# Tuning a helical minibinder against a DUF1801 protein

The target is a DUF1801 domain-containing protein from Streptomyces: MLRELVQQQSGTVDTPRRTPRVVADSDSDDAVDFGWRVEGDIPGLADEGQGTVKAQLAFNPAAQQFIDFIAETSSWESVGVHGIKRKTWQEGDPLDYSGCLRPRRKGSQFGGFAYAFASTGVINFRLQHSDEIAELAPDAHRLTTGHRRYRVSMQIRDERTLKQALALAELA

The starting design is an 80-residue minibinder: QDLRRRYRRALLRFLLRLYRRYRRSSNANTDAAFQAFLRAYYAVMNSDGDDPDDFEALSEAQFEFMLAFYDDDDDEEEEQ

This is the structural model for those sequences.
């Protein structure tokens, strides 16, 4: 199982094997690492998360639409977009932006309405699936495992799915 | 097409580095969830993302992995 998926990473240490390029656009060693770099600050995201989230967005063909989701939702009066607290978190530790983002509606750093994954464009909402959800966001999926309060998932792939994701965010 | 495939390979390498970091603090449950996530990602990569069912499975597996590793930080208190 593990070998089936990670077999191309040889060794756990200092193996000098490298593919010539891991980014889409450039053979250059130093100029451009990614084909769709995110330039400038992402509106509504704390400075400490900017680099980490931009690195994840470099792998997302719909990075602009994901940024638009963050910018729009974080502009809502009661909403902020934050990192998450890891299981090893202790008081005083910074939030973790490497796993996902946590859109939160008003309140403590522990309340949220979504989990947003910059690398895949997937957003899981604190909603139960229903006929209303199906009408509002036809491209959304029902989640059947994981957290019992998060049953609606949406992948942002374009402007159409962005609009559906924003509608779900308003409802959540 | 070749460009999309190269992006997905770069993402896989990123996820494998992320897994190595998590592995130092993981357990059998977290490892199983990560393997399911990687399997779902390989399915999307092999189909070039053309199959919506593969993205459904990826979404489910990614969430399961993140919940297994991170605290659920939802307030148990109701929003006021």
């Amino acid at each position: 199982m593990l070998r089936e998926l990670v077999q191309q990473q040889s060794g756990t240490v200092d193996t000098p094997r490298r593919t010539p390029r891991v980014v889409a656009d450039s053979d250059s060693d130093d100029a451009v690492d990614f084909g769709w770099r995110v330039e400038g600050d992402i509106p509504g995201l704390a400075d400490e998360g900017q680099g980490t989230v931009k690195a994840q967005l470099a792998f997302n063909p719909a990075a602009q639409q994901f940024i638009d989701f963050i910018a729009e939702t974080s502009s809502w009066e009661s909403v902020g977009v934050h990192g998450i607290k890891r299981k090893t978190w202790q008081e005083g530790d910074p939030l973790d932006y490497s796993g996902c983002l946590r859109p939160r509606r008003k309140g403590s750093q522990f309340g949220g309405f979504a989990y947003a994954f910059a690398s895949t464009g997937v957003i899981n909402f604190r909603l139960q699936h229903s006929d209303e959800i199906a009408e509002l966001a036809p491209d959304a999926h029902r989640l059947t495992t994981g957290h019992r309060r998060y049953r609606v998932s949406m992948q942002i792939r374009d402007e159409r799915t962005l609009k559906q994701a924003l509608a779900l965010a308003e409802l959540a | 097409q070749d460009l999309r495939r190269r992006y997905r390979r770069a993402l896989l390498r990123f996820l494998l580095r992320l897994y190595r970091r998590y592995r130092r603090s993981s357990n059998a449950n977290t490892d199983a969830a990560f393997q399911a996530f990687l399997r779902a990602y390989y399915a999307v990569m092999n189909s070039d993302g053309d199959d919506p069912d593969d993205f459904e499975a990826l979404s489910e597996a990614q969430f399961e992995f993140m919940l297994a590793f991170y605290d659920d930080d939802d307030d148990e208190e109701e929003e006021q």

Binder helix 1 lies against the target's F59, helix 3 crosses a surface containing Y115, F117 and L143, and an acidic tail reaches the target's R102 and R104. Every structure and binding outcome here is computed, with nothing measured. Each variant is compared with the parent sequence, the best design up to that point.

## Helices 2 and 3

In the Y19F/Y42F/F55Y variant, predicted binding is about as strong as in the parent sequence. Positions 19 and 42 make no steady target contact before or after. Y55 keeps phenylalanine's contact with the target's Q155 and adds a hydrogen bond to it, plus packing against V122. With no net gain, the parent stays.

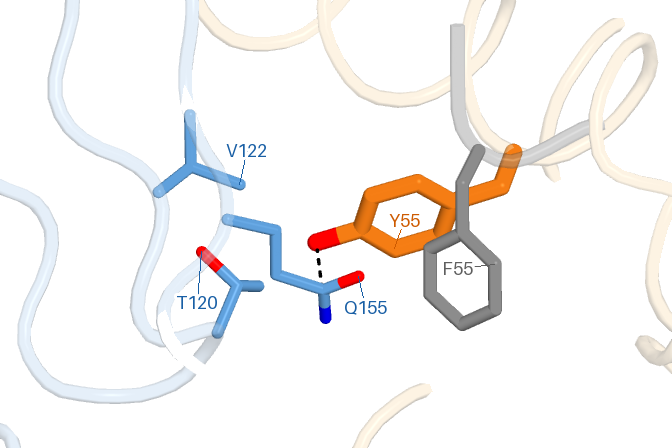
F55Y near the target's T120, V122 and Q155, with the old side chain gray, the new one orange and target residues blue. Dashes in these pictures mark polar contacts in a single prediction; only those that persist from model to model count as bonds in the text.

E60A is predicted to bind worse than the parent. E60 lies along the target's L143 to T145 and hydrogen-bonds to both threonines. Alanine is short and has no polar group, and the complex can no longer be modelled with confidence.

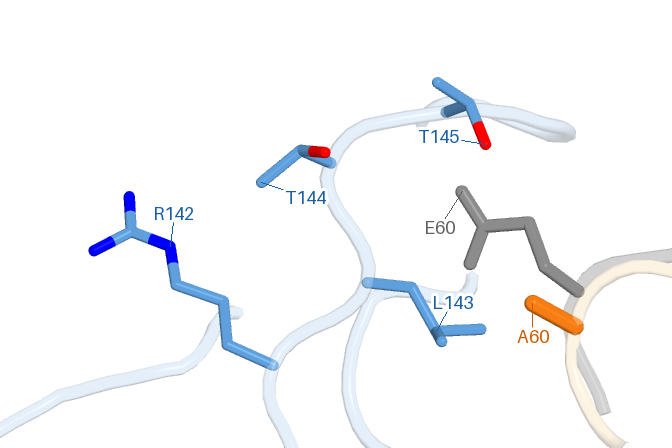
E60A beside the target's L143, T144 and T145.

If we introduce Q35Y, we see predicted binding hold steady. Neither residue engages the target consistently from this helix 2 position, so the ring has no evident partner, and we keep the parent.

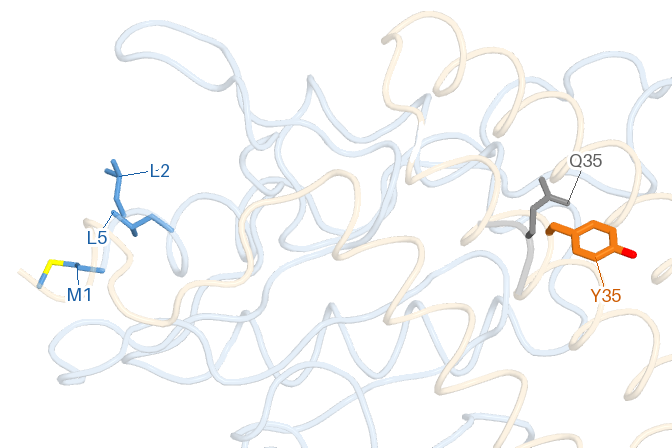
Q35Y with the target's M1, L2 and L5.

## The F34/F59 patch and the threonine loop

Against the target, the A10R variant is predicted to perform better than the parent. Alanine touches the target's F59, whereas arginine reaches F34, and its long, charged side chain is generally a good partner for aromatic rings. The binder also shifts, bringing its L18 against the target's S98 and its Y22 into a hydrogen bond with the G99 backbone, so the benefit may be spread along helix 1. This becomes the parent sequence.

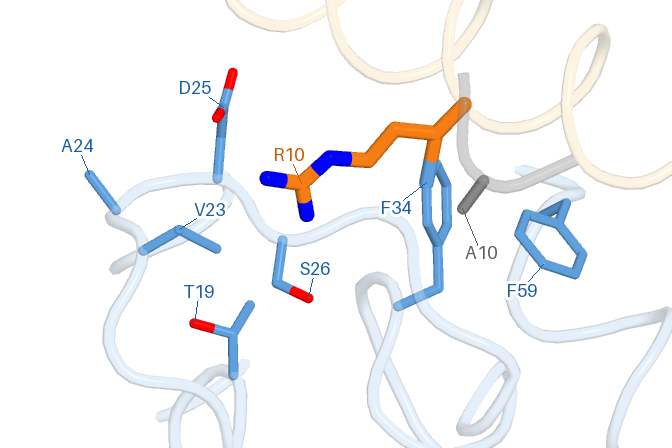
A10R near the target's F34 and F59.

R10M/E60N/E79D produces looser predicted binding than the parent. M10 touches both of the target's aromatics, F34 and F59. N60 trades contacts with the target's L143 and T144 for a hydrogen bond to T145, and the shorter D79 loses the salt bridge to R149. The binder moves, and no single mutation can be blamed.

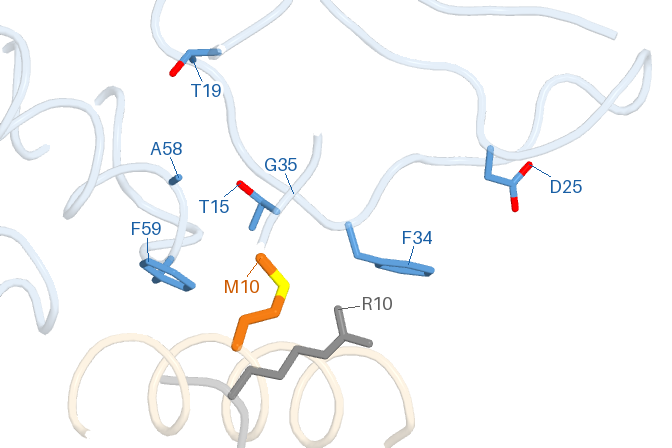
R10M near the target's F34 and F59.

In the E60S variant, the modelled interaction is weaker. Like asparagine, serine hydrogen-bonds to the target's T145 but gives up L143 and the T144 backbone, and the binder shifts. Together with E60A, this suggests that position 60 needs glutamate's reach as well as its polarity.

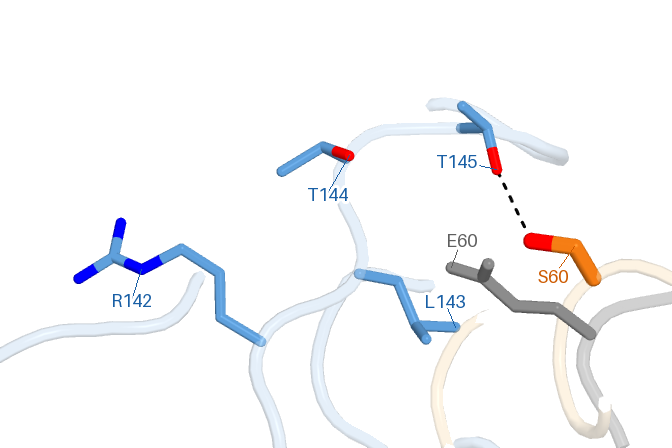
E60S beside the target's L143, T144 and T145.

## The tail and the S98/G99 loop

R17F/D72A/E79Q comes out worse than the parent in the prediction. Position 17 has no steady contact either way. The other mutations remove negative charges, and with them the salt bridges from D72 to the target's R104 and from E79 to its R149. Poorer charge matching is a plausible cause, although the binder also moves.

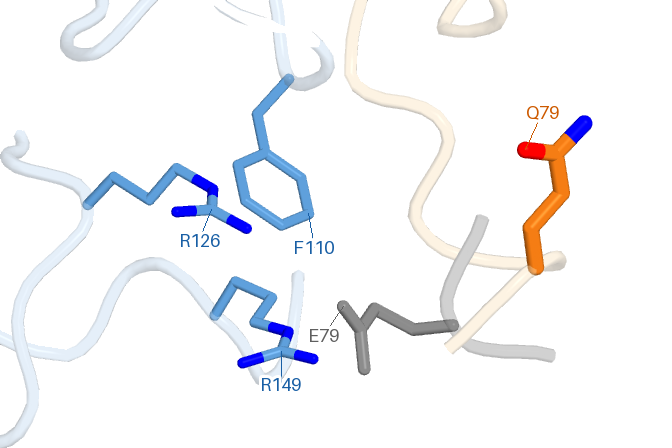
E79Q near the target's F110, R126 and R149.

If we introduce Y22R, predicted binding becomes much looser. Y22 rests against the target's R86 and G99 while hydrogen-bonding to D96, S98 and the G99 backbone. Arginine yields no reliable model, perhaps because it replaces a well-fitted ring with a positive charge next to the target's R86.

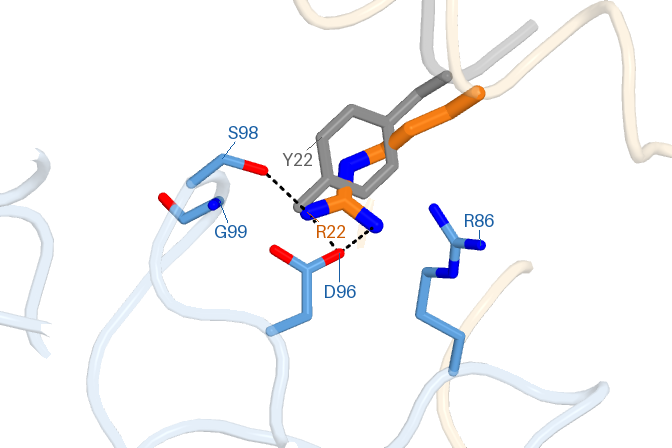
Y22R among the target's R86, D96, S98 and G99.

## The central aromatic surface and its edges

The Y7S/Q62S/F63L variant is expected to perform far worse than the parent. In the parent, Y7 touches the target's F34, Q62 touches F117, and F63 nestles among Y115, F117, N124, L143 and Y150. All three replacements are smaller, and the binder's placement becomes uncertain. Lost packing is likely, but we cannot apportion it.

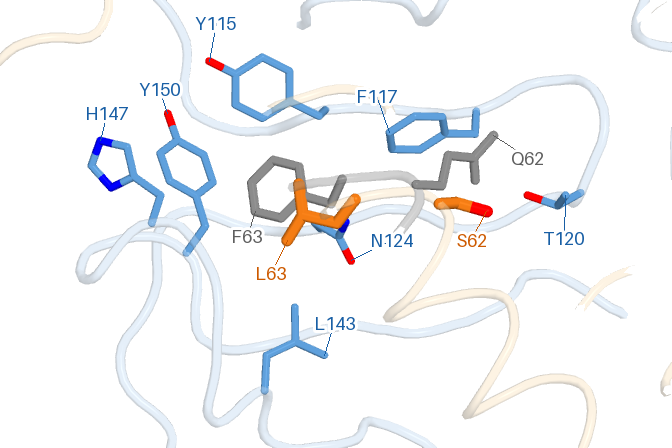
F63L and Q62S near the target's Y115, F117, L143 and Y150.

R13Q/L67M/D75H produces tighter predicted binding than the parent. Position 13 makes no steady contact in either form. M67 keeps leucine's contact with the target's Y115 but leaves G146 and H147, while H75 gives up salt bridges to R102 and R126. The binder shifts, and its Y70 gains a hydrogen bond to the target's C100 backbone. The mutated residues' own contacts do not explain the improvement. All three mutations are carried forward.

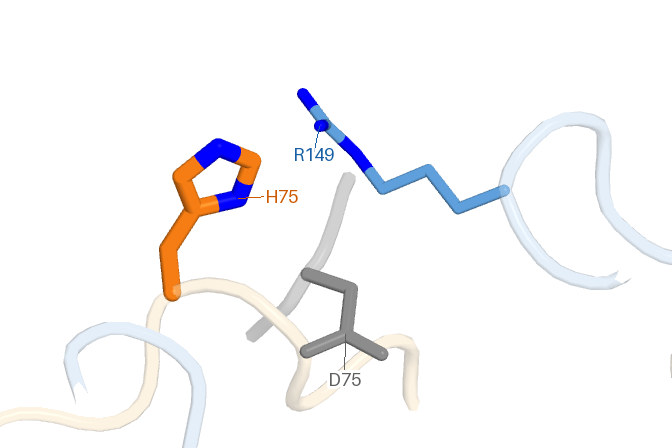
D75H near the target's R149, with the old binder laid onto the new pose.

In the E60M/F63K/D73A variant, predicted binding is far weaker. The mutations remove the side chain that hydrogen-bonds to the target's T145, put a charge where F63 meets Y115, F117 and Y150, and delete the acid paired with R102 and R104. No dependable complex emerges, and any of these changes could be responsible.

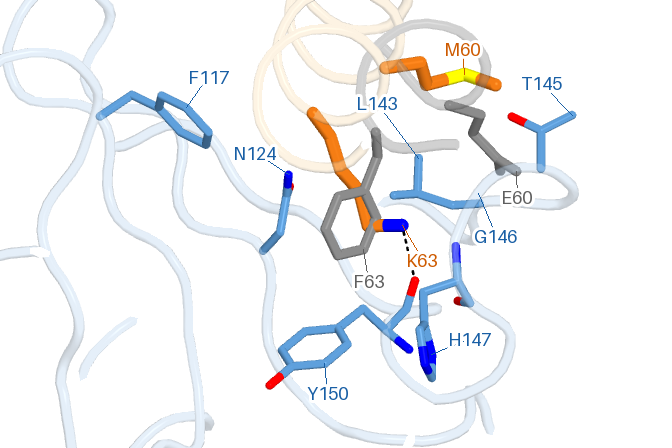
F63K and E60M near the target's F117, L143, T145 and Y150.

Y7R/F14M/E64A is also modelled as far worse than the parent. Y7 lies against the target's F59 and P61, but R7 finds no steady partner. F14 covers the target's Q56 and F59, whereas M14 only grazes T120. E64 has no steady contact to lose. The binder shifts, suggesting that the two rings help seat helix 1.

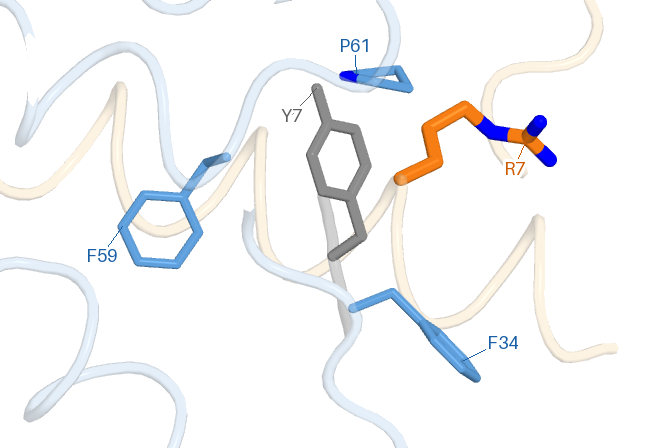
Y7R near the target's F34, F59 and P61.

## The end of helix 3 and the adjoining loop

If we introduce M67L, we see much looser predicted binding. Restoring leucine exchanges contact with the target's Y115 for G146, H147 and a backbone hydrogen bond to K87, and the binder's M66 loses touch with the target's G99. This isolates methionine as valuable in the current parent, perhaps because its flexible, unbranched chain fits better against Y115.

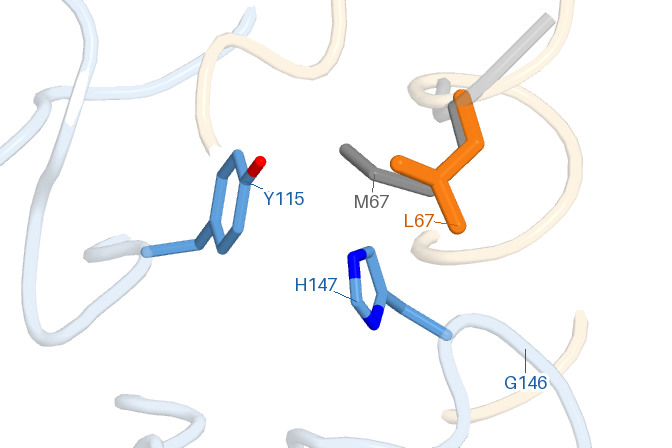
M67L beside the target's Y115, G146 and H147.

The L3R/Y70I/E77D variant is predicted to outperform the parent. I70 keeps contact with the target's I84 and adds Y115, while giving up tyrosine's contacts with R86, D96 and C100. R3 has no steady partner, and D77 only brushes the target's H147 to R149. A compact hydrophobic residue may suit position 70, though its effect is not isolated. This variant becomes the parent sequence.

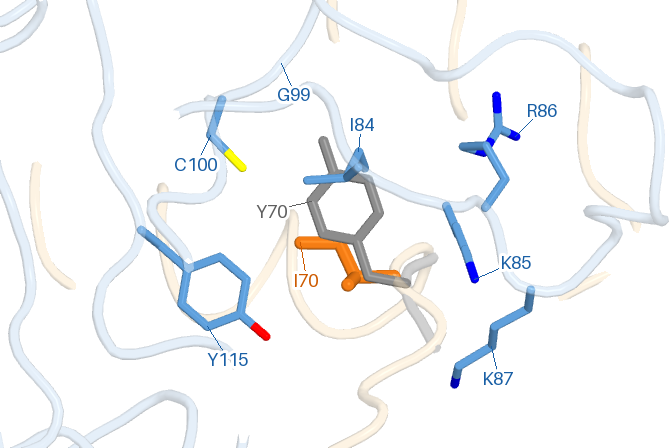
Y70I near the target's I84, R86, C100 and Y115.

A68V produces predicted binding equivalent to the parent's. The binder shifts, but position 68 still hydrogen-bonds to the target's K87 through its backbone, which either residue can do. We keep alanine.

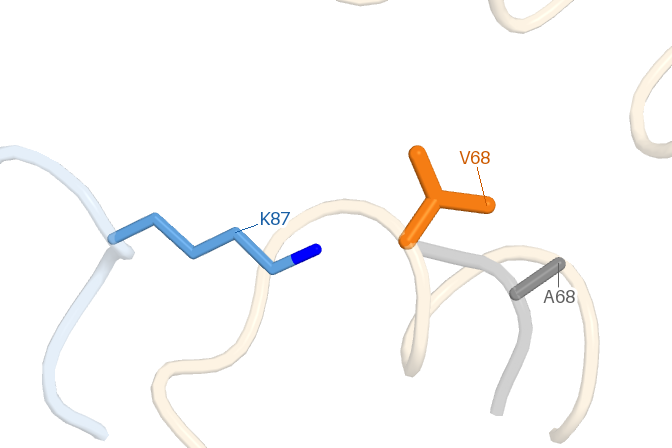
A68V beside the target's K87.

In the M66D/D71W/D74V variant, the computed interaction is far weaker. M66D puts a charge where methionine rests against the target's G99 and F117. D71W adds bulk beside the target's K85 and K87, and D74V removes the acid that binds R102, R126 and Y150. The prediction gives no trustworthy arrangement, leaving the individual effects unresolved.

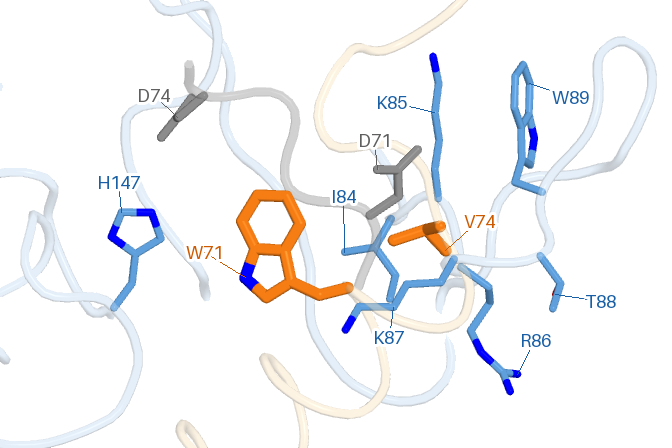
D74V and D71W near the target's K85, K87 and H147, with the variant laid onto the earlier design's pose.

Y7W/M67V/D71W is predicted to bind far worse than the parent. W7 touches more of the target, adding W36 and F59 to F34 and P61. However, the short, branched V67 loses the target's Y115 and G146, and W71 keeps its backbone hydrogen bond with K85 but loses K87. The result is consistent with M67L, and shows that extra contacts in one place do not guarantee an overall gain.

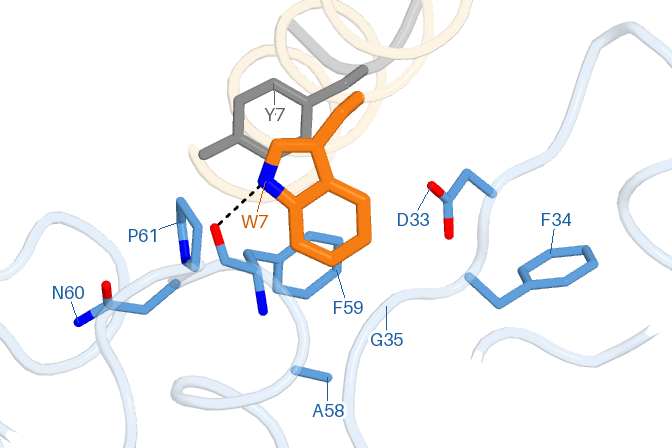
Y7W near the target's F34, F59 and P61.

## What the target wants

The best design carries L3R/A10R/R13Q/L67M/Y70I/D75H/E77D. It has a confidently modelled interface and is predicted to bind far better than the start: QDRRRRYRRRLLQFLLRLYRRYRRSSNANTDAAFQAFLRAYYAVMNSDGDDPDDFEALSEAQFEFMMAFIDDDDHEDEEQ

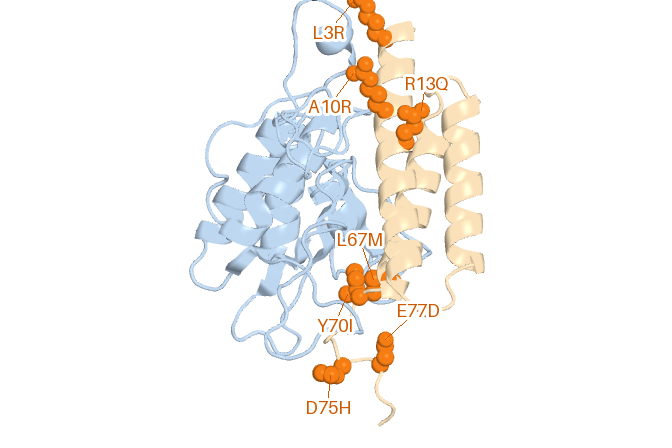
The final complex, with the target pale blue, the binder pale orange and side chains that differ from the start as orange spheres.

On binder helix 1, the predictions favor arginine over alanine at 10, beside the target's F34/F59 patch, and tyrosine at 22, where ring packing and hydrogen bonding combine at the S98/G99 loop. On helix 3, they favor glutamate at 60 for the threonine loop and methionine at 67 against the target's Y115. Single mutations support each of these choices.

Grouped mutations more tentatively support aromatic rings at binder positions 7, 14 and 63, hydrophobic residues at 66 and 70, and tail acids, notably D73 and D74, facing the target's arginines. Not every acid is required, since D75 is replaced in an improved variant.

The predictions disfavor shortening E60, placing arginine at 22, and using leucine or valine at 67 in the later designs. Variants that put charges at 63 or 66, or tryptophan at 71, also fare poorly, though always alongside other mutations.